Tuning a minibinder against ribosomal protein uS9

The starting design is an 83-residue helical minibinder aimed at eukaryotic uS9, a protein of the small ribosomal subunit.

Target sequence: MPSKGLLQSVQVFGRKKTATAVAHCKRGNGLIKVNGRPLEMIEPRTLWYKLLEPVLLLGKERFAGIDIRVRVKGGGHVAQTDAIRQSISKALVAYYQKYLCELEQVI

Starting design: ESLFERIASVLRRIDTPRAREAIEQIEEIHRLFEEARRRGRYDRSWEELEPALYFILLFGVFREHPDHRELRRLLRLIAEEVQ

The binder's third helix lies across the target's helices, with W46, L49, L53 and I56 against a largely hydrophobic surface that includes target P54, V55, L58 and F63. The second helix flanks it near target L57, and the fourth reaches target V93, L100 and E104. All structures and outcomes here are computer predictions, with binding judged by a model's score for the interface rather than measured.

Each candidate is made from the current lead, the best design so far, and compared with it. Mutations always refer to the binder.

1. Problem: What does I56V do in the third helix? Solution: The candidate is predicted to bind better and becomes the current lead. Isoleucine touches target F63 and Y96, whereas valine touches target L92 and Y96, and binder L49 adds packing against target S89. Being one carbon smaller may let the helix settle more comfortably.

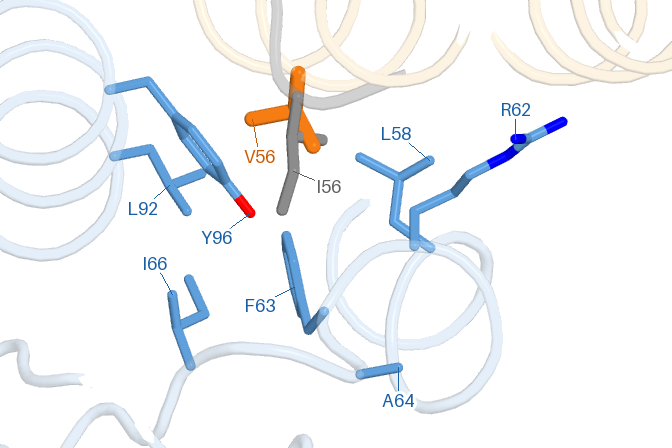
I56V near target F63, L92 and Y96, with the old side chain gray, the new one orange and target residues blue. Dashes in these pictures mark polar contacts in a single prediction; the description keeps to bonds found in a majority of the models.

2. Problem: How do E21K and F59A fare together? Solution: The pair is superior by the score and is carried forward. Position 21, in the second helix, has no lasting target contact either way. Alanine 59 keeps target Y96 and L100 but gives up Y99, which binder R63 now hydrogen-bonds. Removing the ring may make room for that arginine, though neither mutation is tested alone.

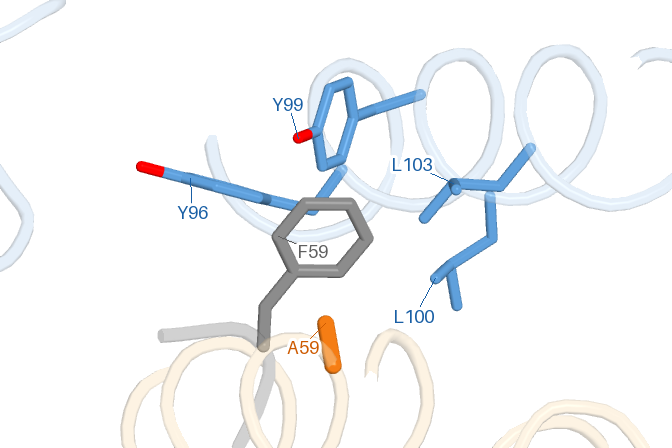
F59A beside target Y96, Y99, L100 and L103.

3. Problem: What happens with R41A, F62L and L75H? Solution: Predicted binding is far worse. In the binder's loop, alanine 41 loses the arginine's contact with target K50. Leucine 62 still meets target L100, and position 75 only grazes it before and after. Packing against target D82 and Q86 also disappears, so the cost could have several sources.

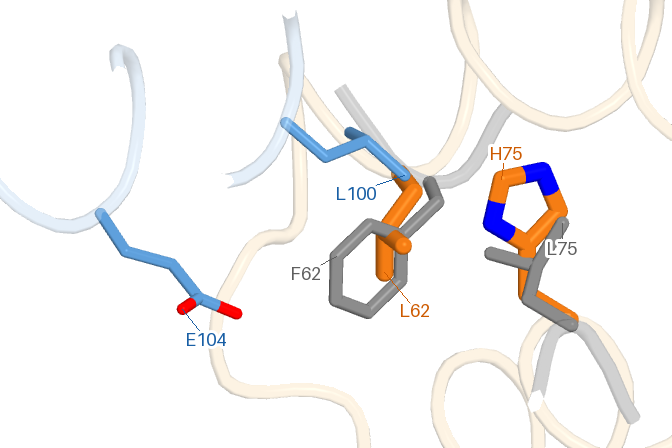
F62L and L75H near target L100 and E104.

4. Problem: What comes of Q25N with R63Q? Solution: This candidate is far inferior by the score, and the model cannot place it reliably. In the current lead, Q25 brushes target E61 and R62, while R63 hydrogen-bonds to target Y99 and rests against L103. Both replacements are shorter and may fall short of those partners.

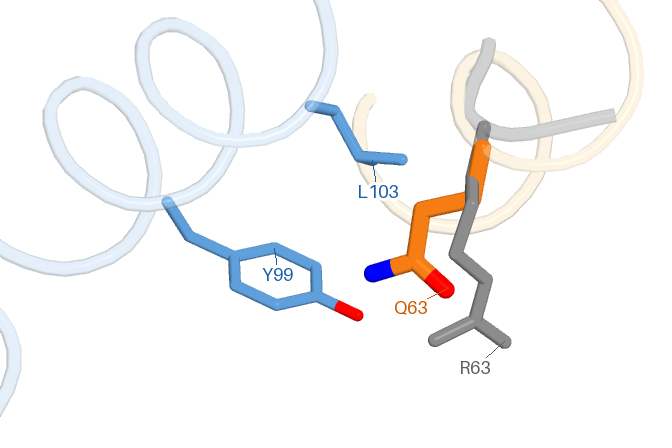
R63Q laid onto the earlier design's pose, beside target Y99 and L103.

5. Problem: Does R6E, a charge reversal in the first helix, matter? Solution: It is predicted to bind better and is kept. Neither side chain makes a steady contact with the target, so the contacts do not explain the gain.

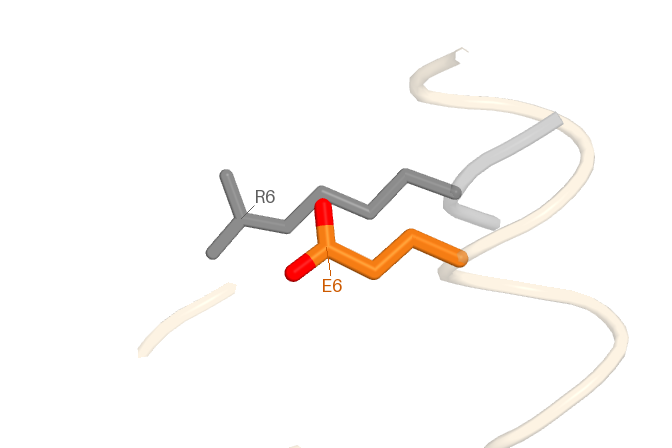
R6E, with no target residue close enough to draw.

6. Problem: What does E48M change in the third helix? Solution: The score is essentially level, and the current lead stays. Glutamate's hydrogen bond to target Q86 gives way to methionine packing against Q86 and K90, while binder D43 loses a salt bridge to target R85. The gains and losses may cancel.

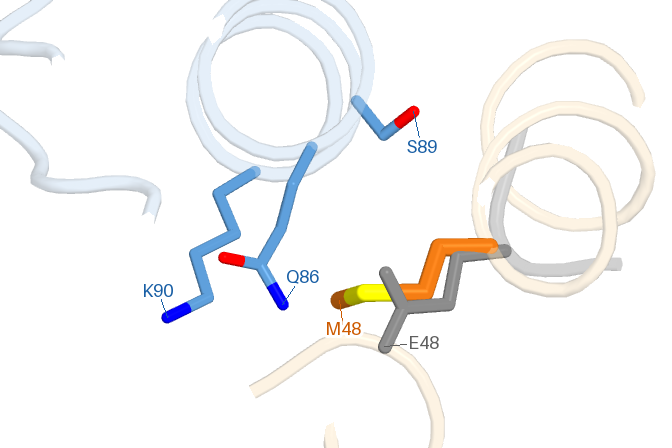
E48M beside target Q86, S89 and K90.

7. Problem: How does F55Y sit in the same helix? Solution: The tyrosine version is inferior by the score. Phenylalanine lies against target V93, Y96, Q97 and I107, and tyrosine keeps all but I107. Its hydroxyl gains no hydrogen bond to the target, suggesting that extra size and polarity suit this mostly greasy patch poorly.

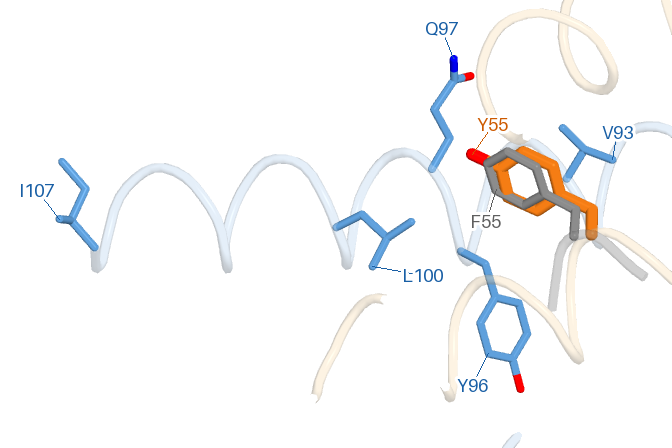
F55Y among target V93, Y96, Q97, L100 and I107.

8. Problem: What about I29M with F62H? Solution: The pair is predicted to bind far worse, with no dependable pose. In the current lead, I29 touches target L58, and F62 nestles against target L100, Q105 and I107. A more polar ring could disturb that nest, but the flexible methionine may contribute too.

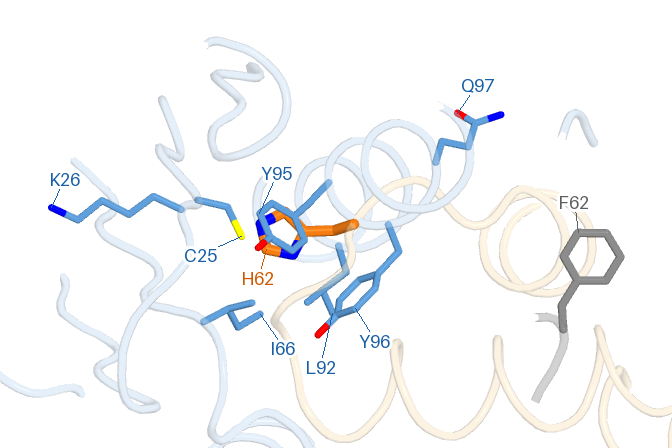
F62H laid onto the earlier design's pose, with target residues including L92, Y95, Y96 and Q97.

9. Problem: How do E48F and L75E perform? Solution: By the score, they are far inferior. Phenylalanine 48 touches target Q86 but cannot keep the hydrogen bond. In the fourth helix, glutamate 75 loses leucine's contact with target I107, plausibly because a charge is a poor partner for isoleucine. Binder I29 and L53 also lose hydrophobic contacts.

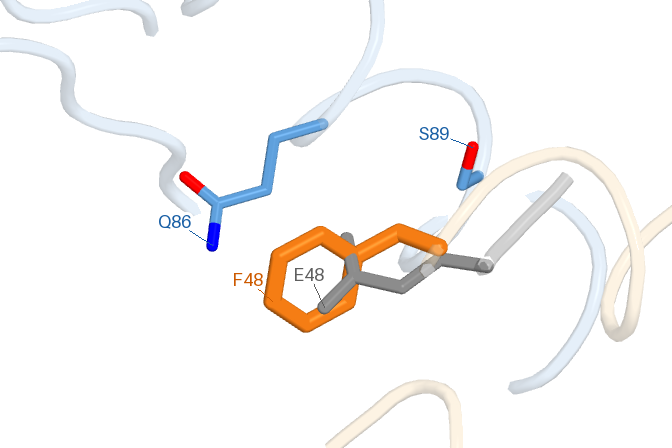
E48F beside target Q86 and S89.

10. Problem: What follows from L53W and R72S? Solution: Binding is predicted to be much worse. Tryptophan 53 extends leucine's contact with target F63 to V55 and L58, but binder W46 leaves target L51, perhaps through crowding. Serine 72 hydrogen-bonds to target E104, abandoning arginine's hold on the V106 backbone and I107. New contacts need not mean a better fit.

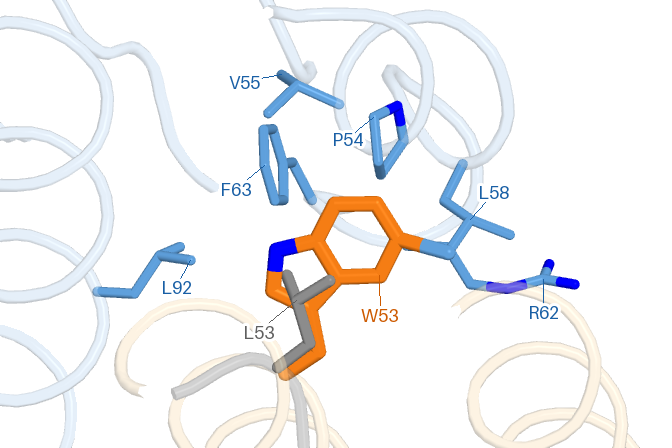
L53W near target P54, V55, L58 and F63.

11. Problem: What does S45T do early in the third helix? Solution: The candidate is predicted to bind worse. Serine hydrogen-bonds to both target D82 and R85, while threonine keeps only D82. The added methyl may hinder the geometry needed for both. Farther along, binder R63 loses its bond to target Y99.

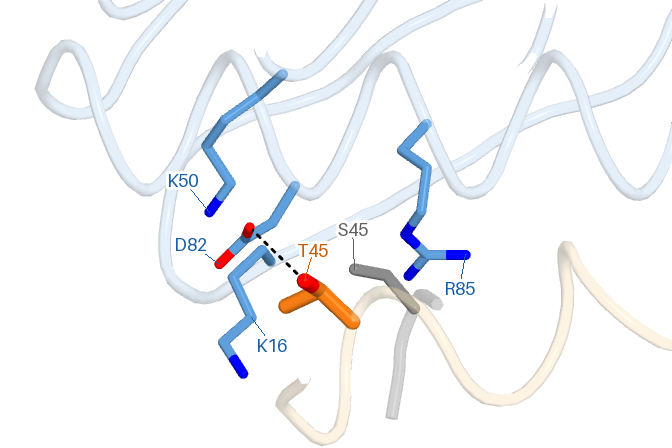
S45T near target D82 and R85.

12. Problem: How does the trio F62A, L75S and R76K compare? Solution: It is far inferior by the score. Alanine 62 only skims target L100, and serine 75 loses target I107. Lysine 76 keeps neither arginine's packing on I107 nor its hydrogen bond to that backbone. Together they appear to release the target's tail.

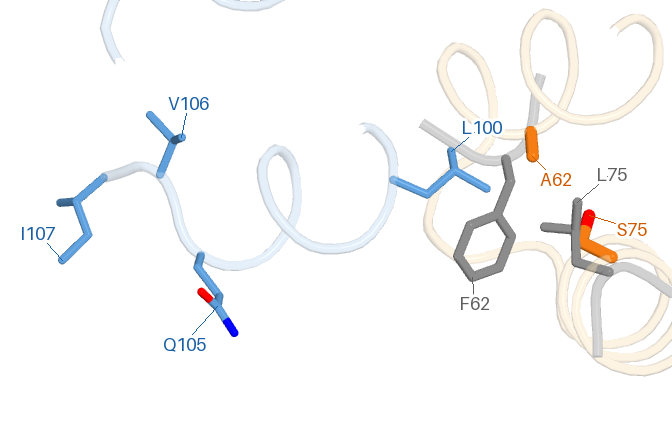
F62A and L75S near target L100, Q105, V106 and I107.

13. Problem: What does F62T do alone? Solution: Predicted binding is far worse, and the pose becomes uncertain. This isolates position 62, where a small polar side chain probably cannot replace the ring against target L100, Q105 and I107. The earlier leucine, histidine and alanine results agree, although each came with other mutations.

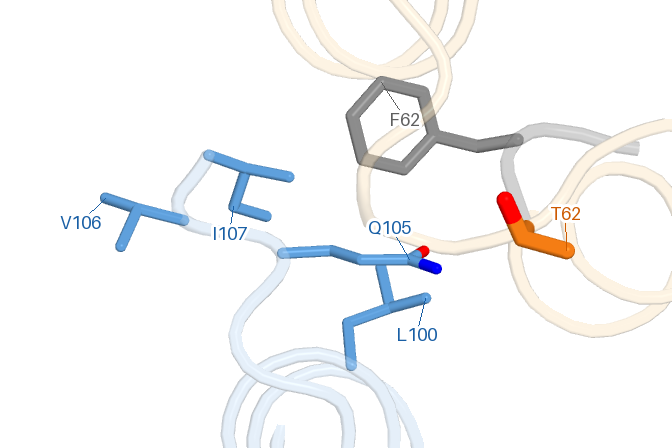
F62T laid onto the earlier design's pose, near target L100, Q105, V106 and I107.

14. Problem: What results from D43S with F55W? Solution: The candidate is far inferior by the score and has no trustworthy placement. In the loop, serine removes a charge that sits near target D82's like charge but also pairs with target R85. Tryptophan may overfill the site by target V93, Y96 and I107, consistent with the tyrosine result.

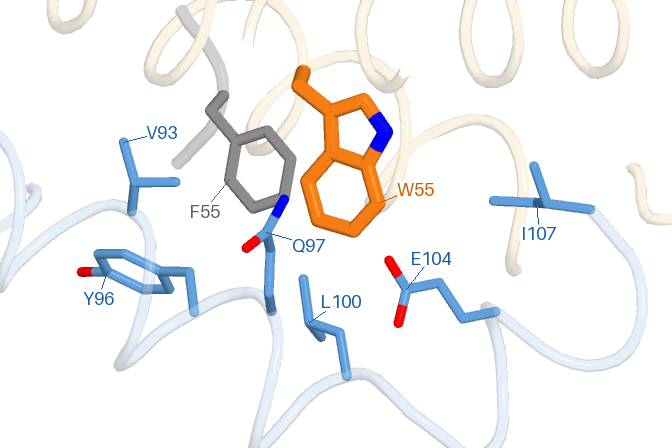
F55W near target V93, Y96, Q97 and I107.

15. Problem: Where do E28R and L75F take the design? Solution: It is predicted to bind far worse, again without a reliable pose. E28 has no steady target contact in the current lead, while L75 rests on target I107. The ring may fit badly there, or the charge reversal may be responsible. The contacts cannot settle it.

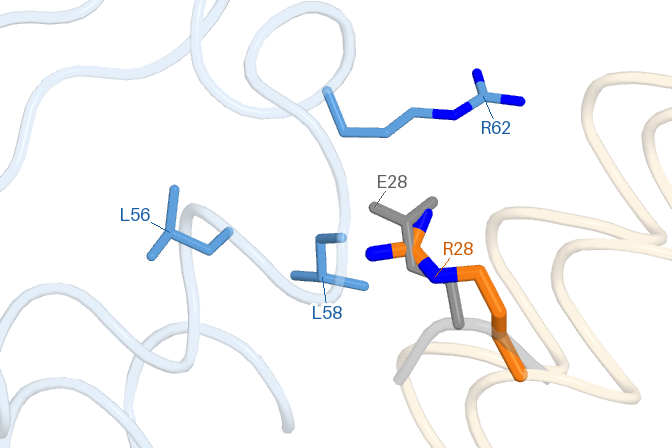
E28R with target L56, L58 and R62.

16. Problem: How do P51G, G60Y and E64V affect the third helix? Solution: The trio is superior by the score and becomes the current lead. Positions 51 and 64 make no lasting target contact before or after. Where glycine offered none, tyrosine 60 packs against target R62 and Y96, hydrogen-bonding to the former's backbone and to the latter. That plausibly outweighs losing the salt bridge to target R85, though removing a mid-helix proline could also help.

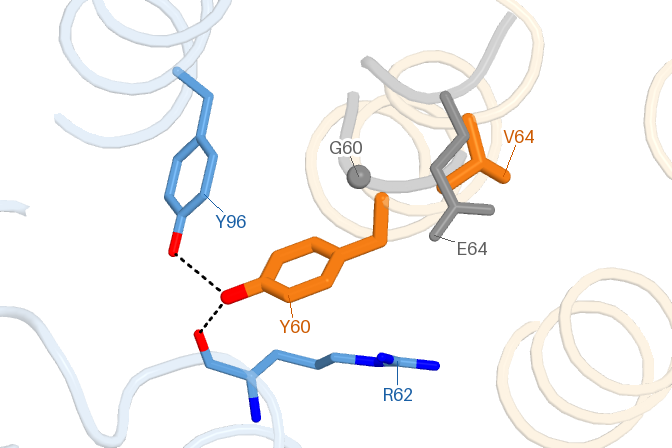
G60Y and E64V with target R62 and Y96.

17. Problem: What do R18E and I29L do in the second helix? Solution: The pair is predicted to bind better and is adopted. Glutamate 18 makes no steady contact but removes a positive charge near target R62. Leucine 29 spreads across target P54, L57 and L58, where isoleucine touched only L58, and binder K21 now meets target E61. Less repulsion and broader packing could both contribute.

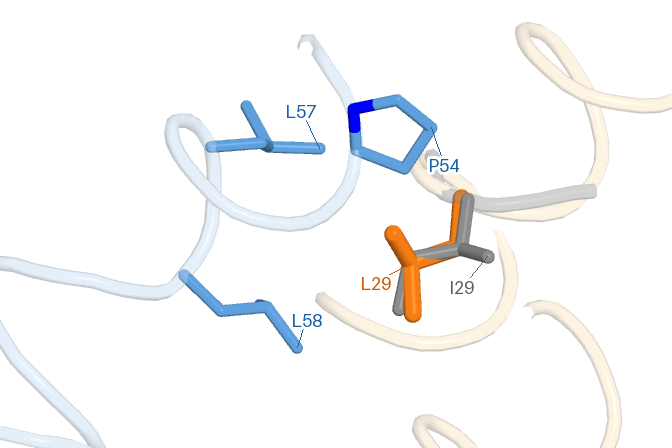
I29L against target P54, L57 and L58.

18. Problem: What is the effect of K21E, L32R and L57A? Solution: The candidate is far inferior by the score, with its placement in doubt. Glutamate 21 replaces a salt-bridge partner of target E61 with a like charge. Arginine 32 puts a charge where leucine covers target E53 and P54, and alanine 57 shortens a side chain touching target L58 and R62. Any of these could hurt.

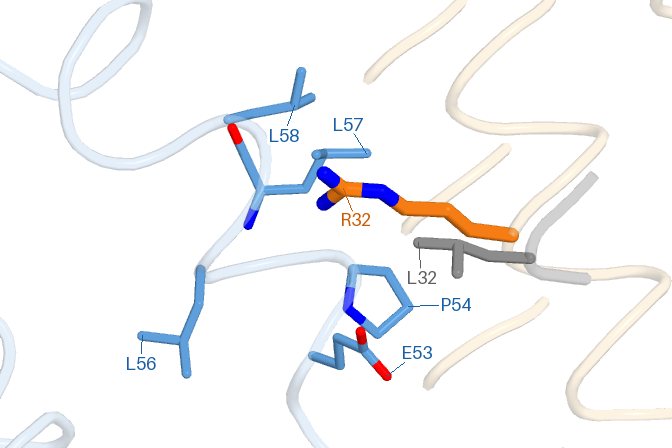
L32R laid onto the earlier design's pose, near target E53, P54 and L57.

The best design overall is candidate 17, carrying R6E, R18E, E21K, I29L, P51G, I56V, F59A, G60Y and E64V. It is predicted to bind far better than the start, with a confidently modelled interface.

Final design: ESLFEEIASVLRRIDTPEARKAIEQIEELHRLFEEARRRGRYDRSWEELEGALYFVLLAYVFRVHPDHRELRRLLRLIAEEVQ

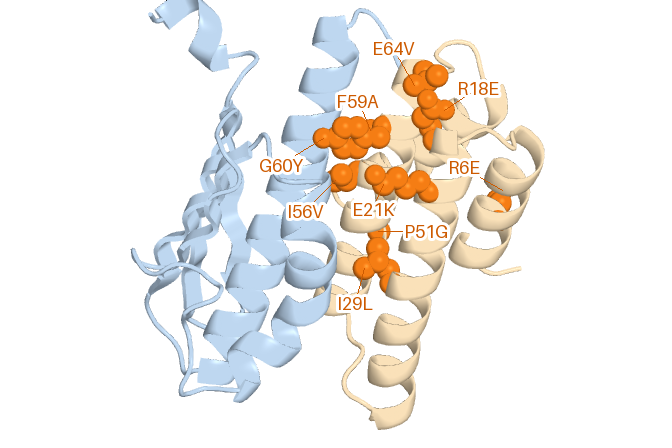
The final complex, with the target pale blue, the binder pale orange and changed side chains as orange spheres.

The predictions favor a closely fitted hydrophobic face, with binder L29, L32, W46, L49, L53 and L57 covering the surface around target P54 and L58. Near target Y96, they favor phenylalanine at 55, a compact valine at 56 and, on evidence from combined mutations, alanine at 59 and tyrosine at 60. The target's tail is held by binder F62, L75, R72 and R76, with the ring at 62 best supported.

At the polar edges, the favored design places S45 between target D82 and R85, K21 opposite target E61 and R63 on target Y99. Position 48 tolerates glutamate or methionine. The predictions argue against enlarging 45 or 55 and against shrinking 62. More tentatively, they disfavor polar residues at 75 and like charges facing target E61 or R62.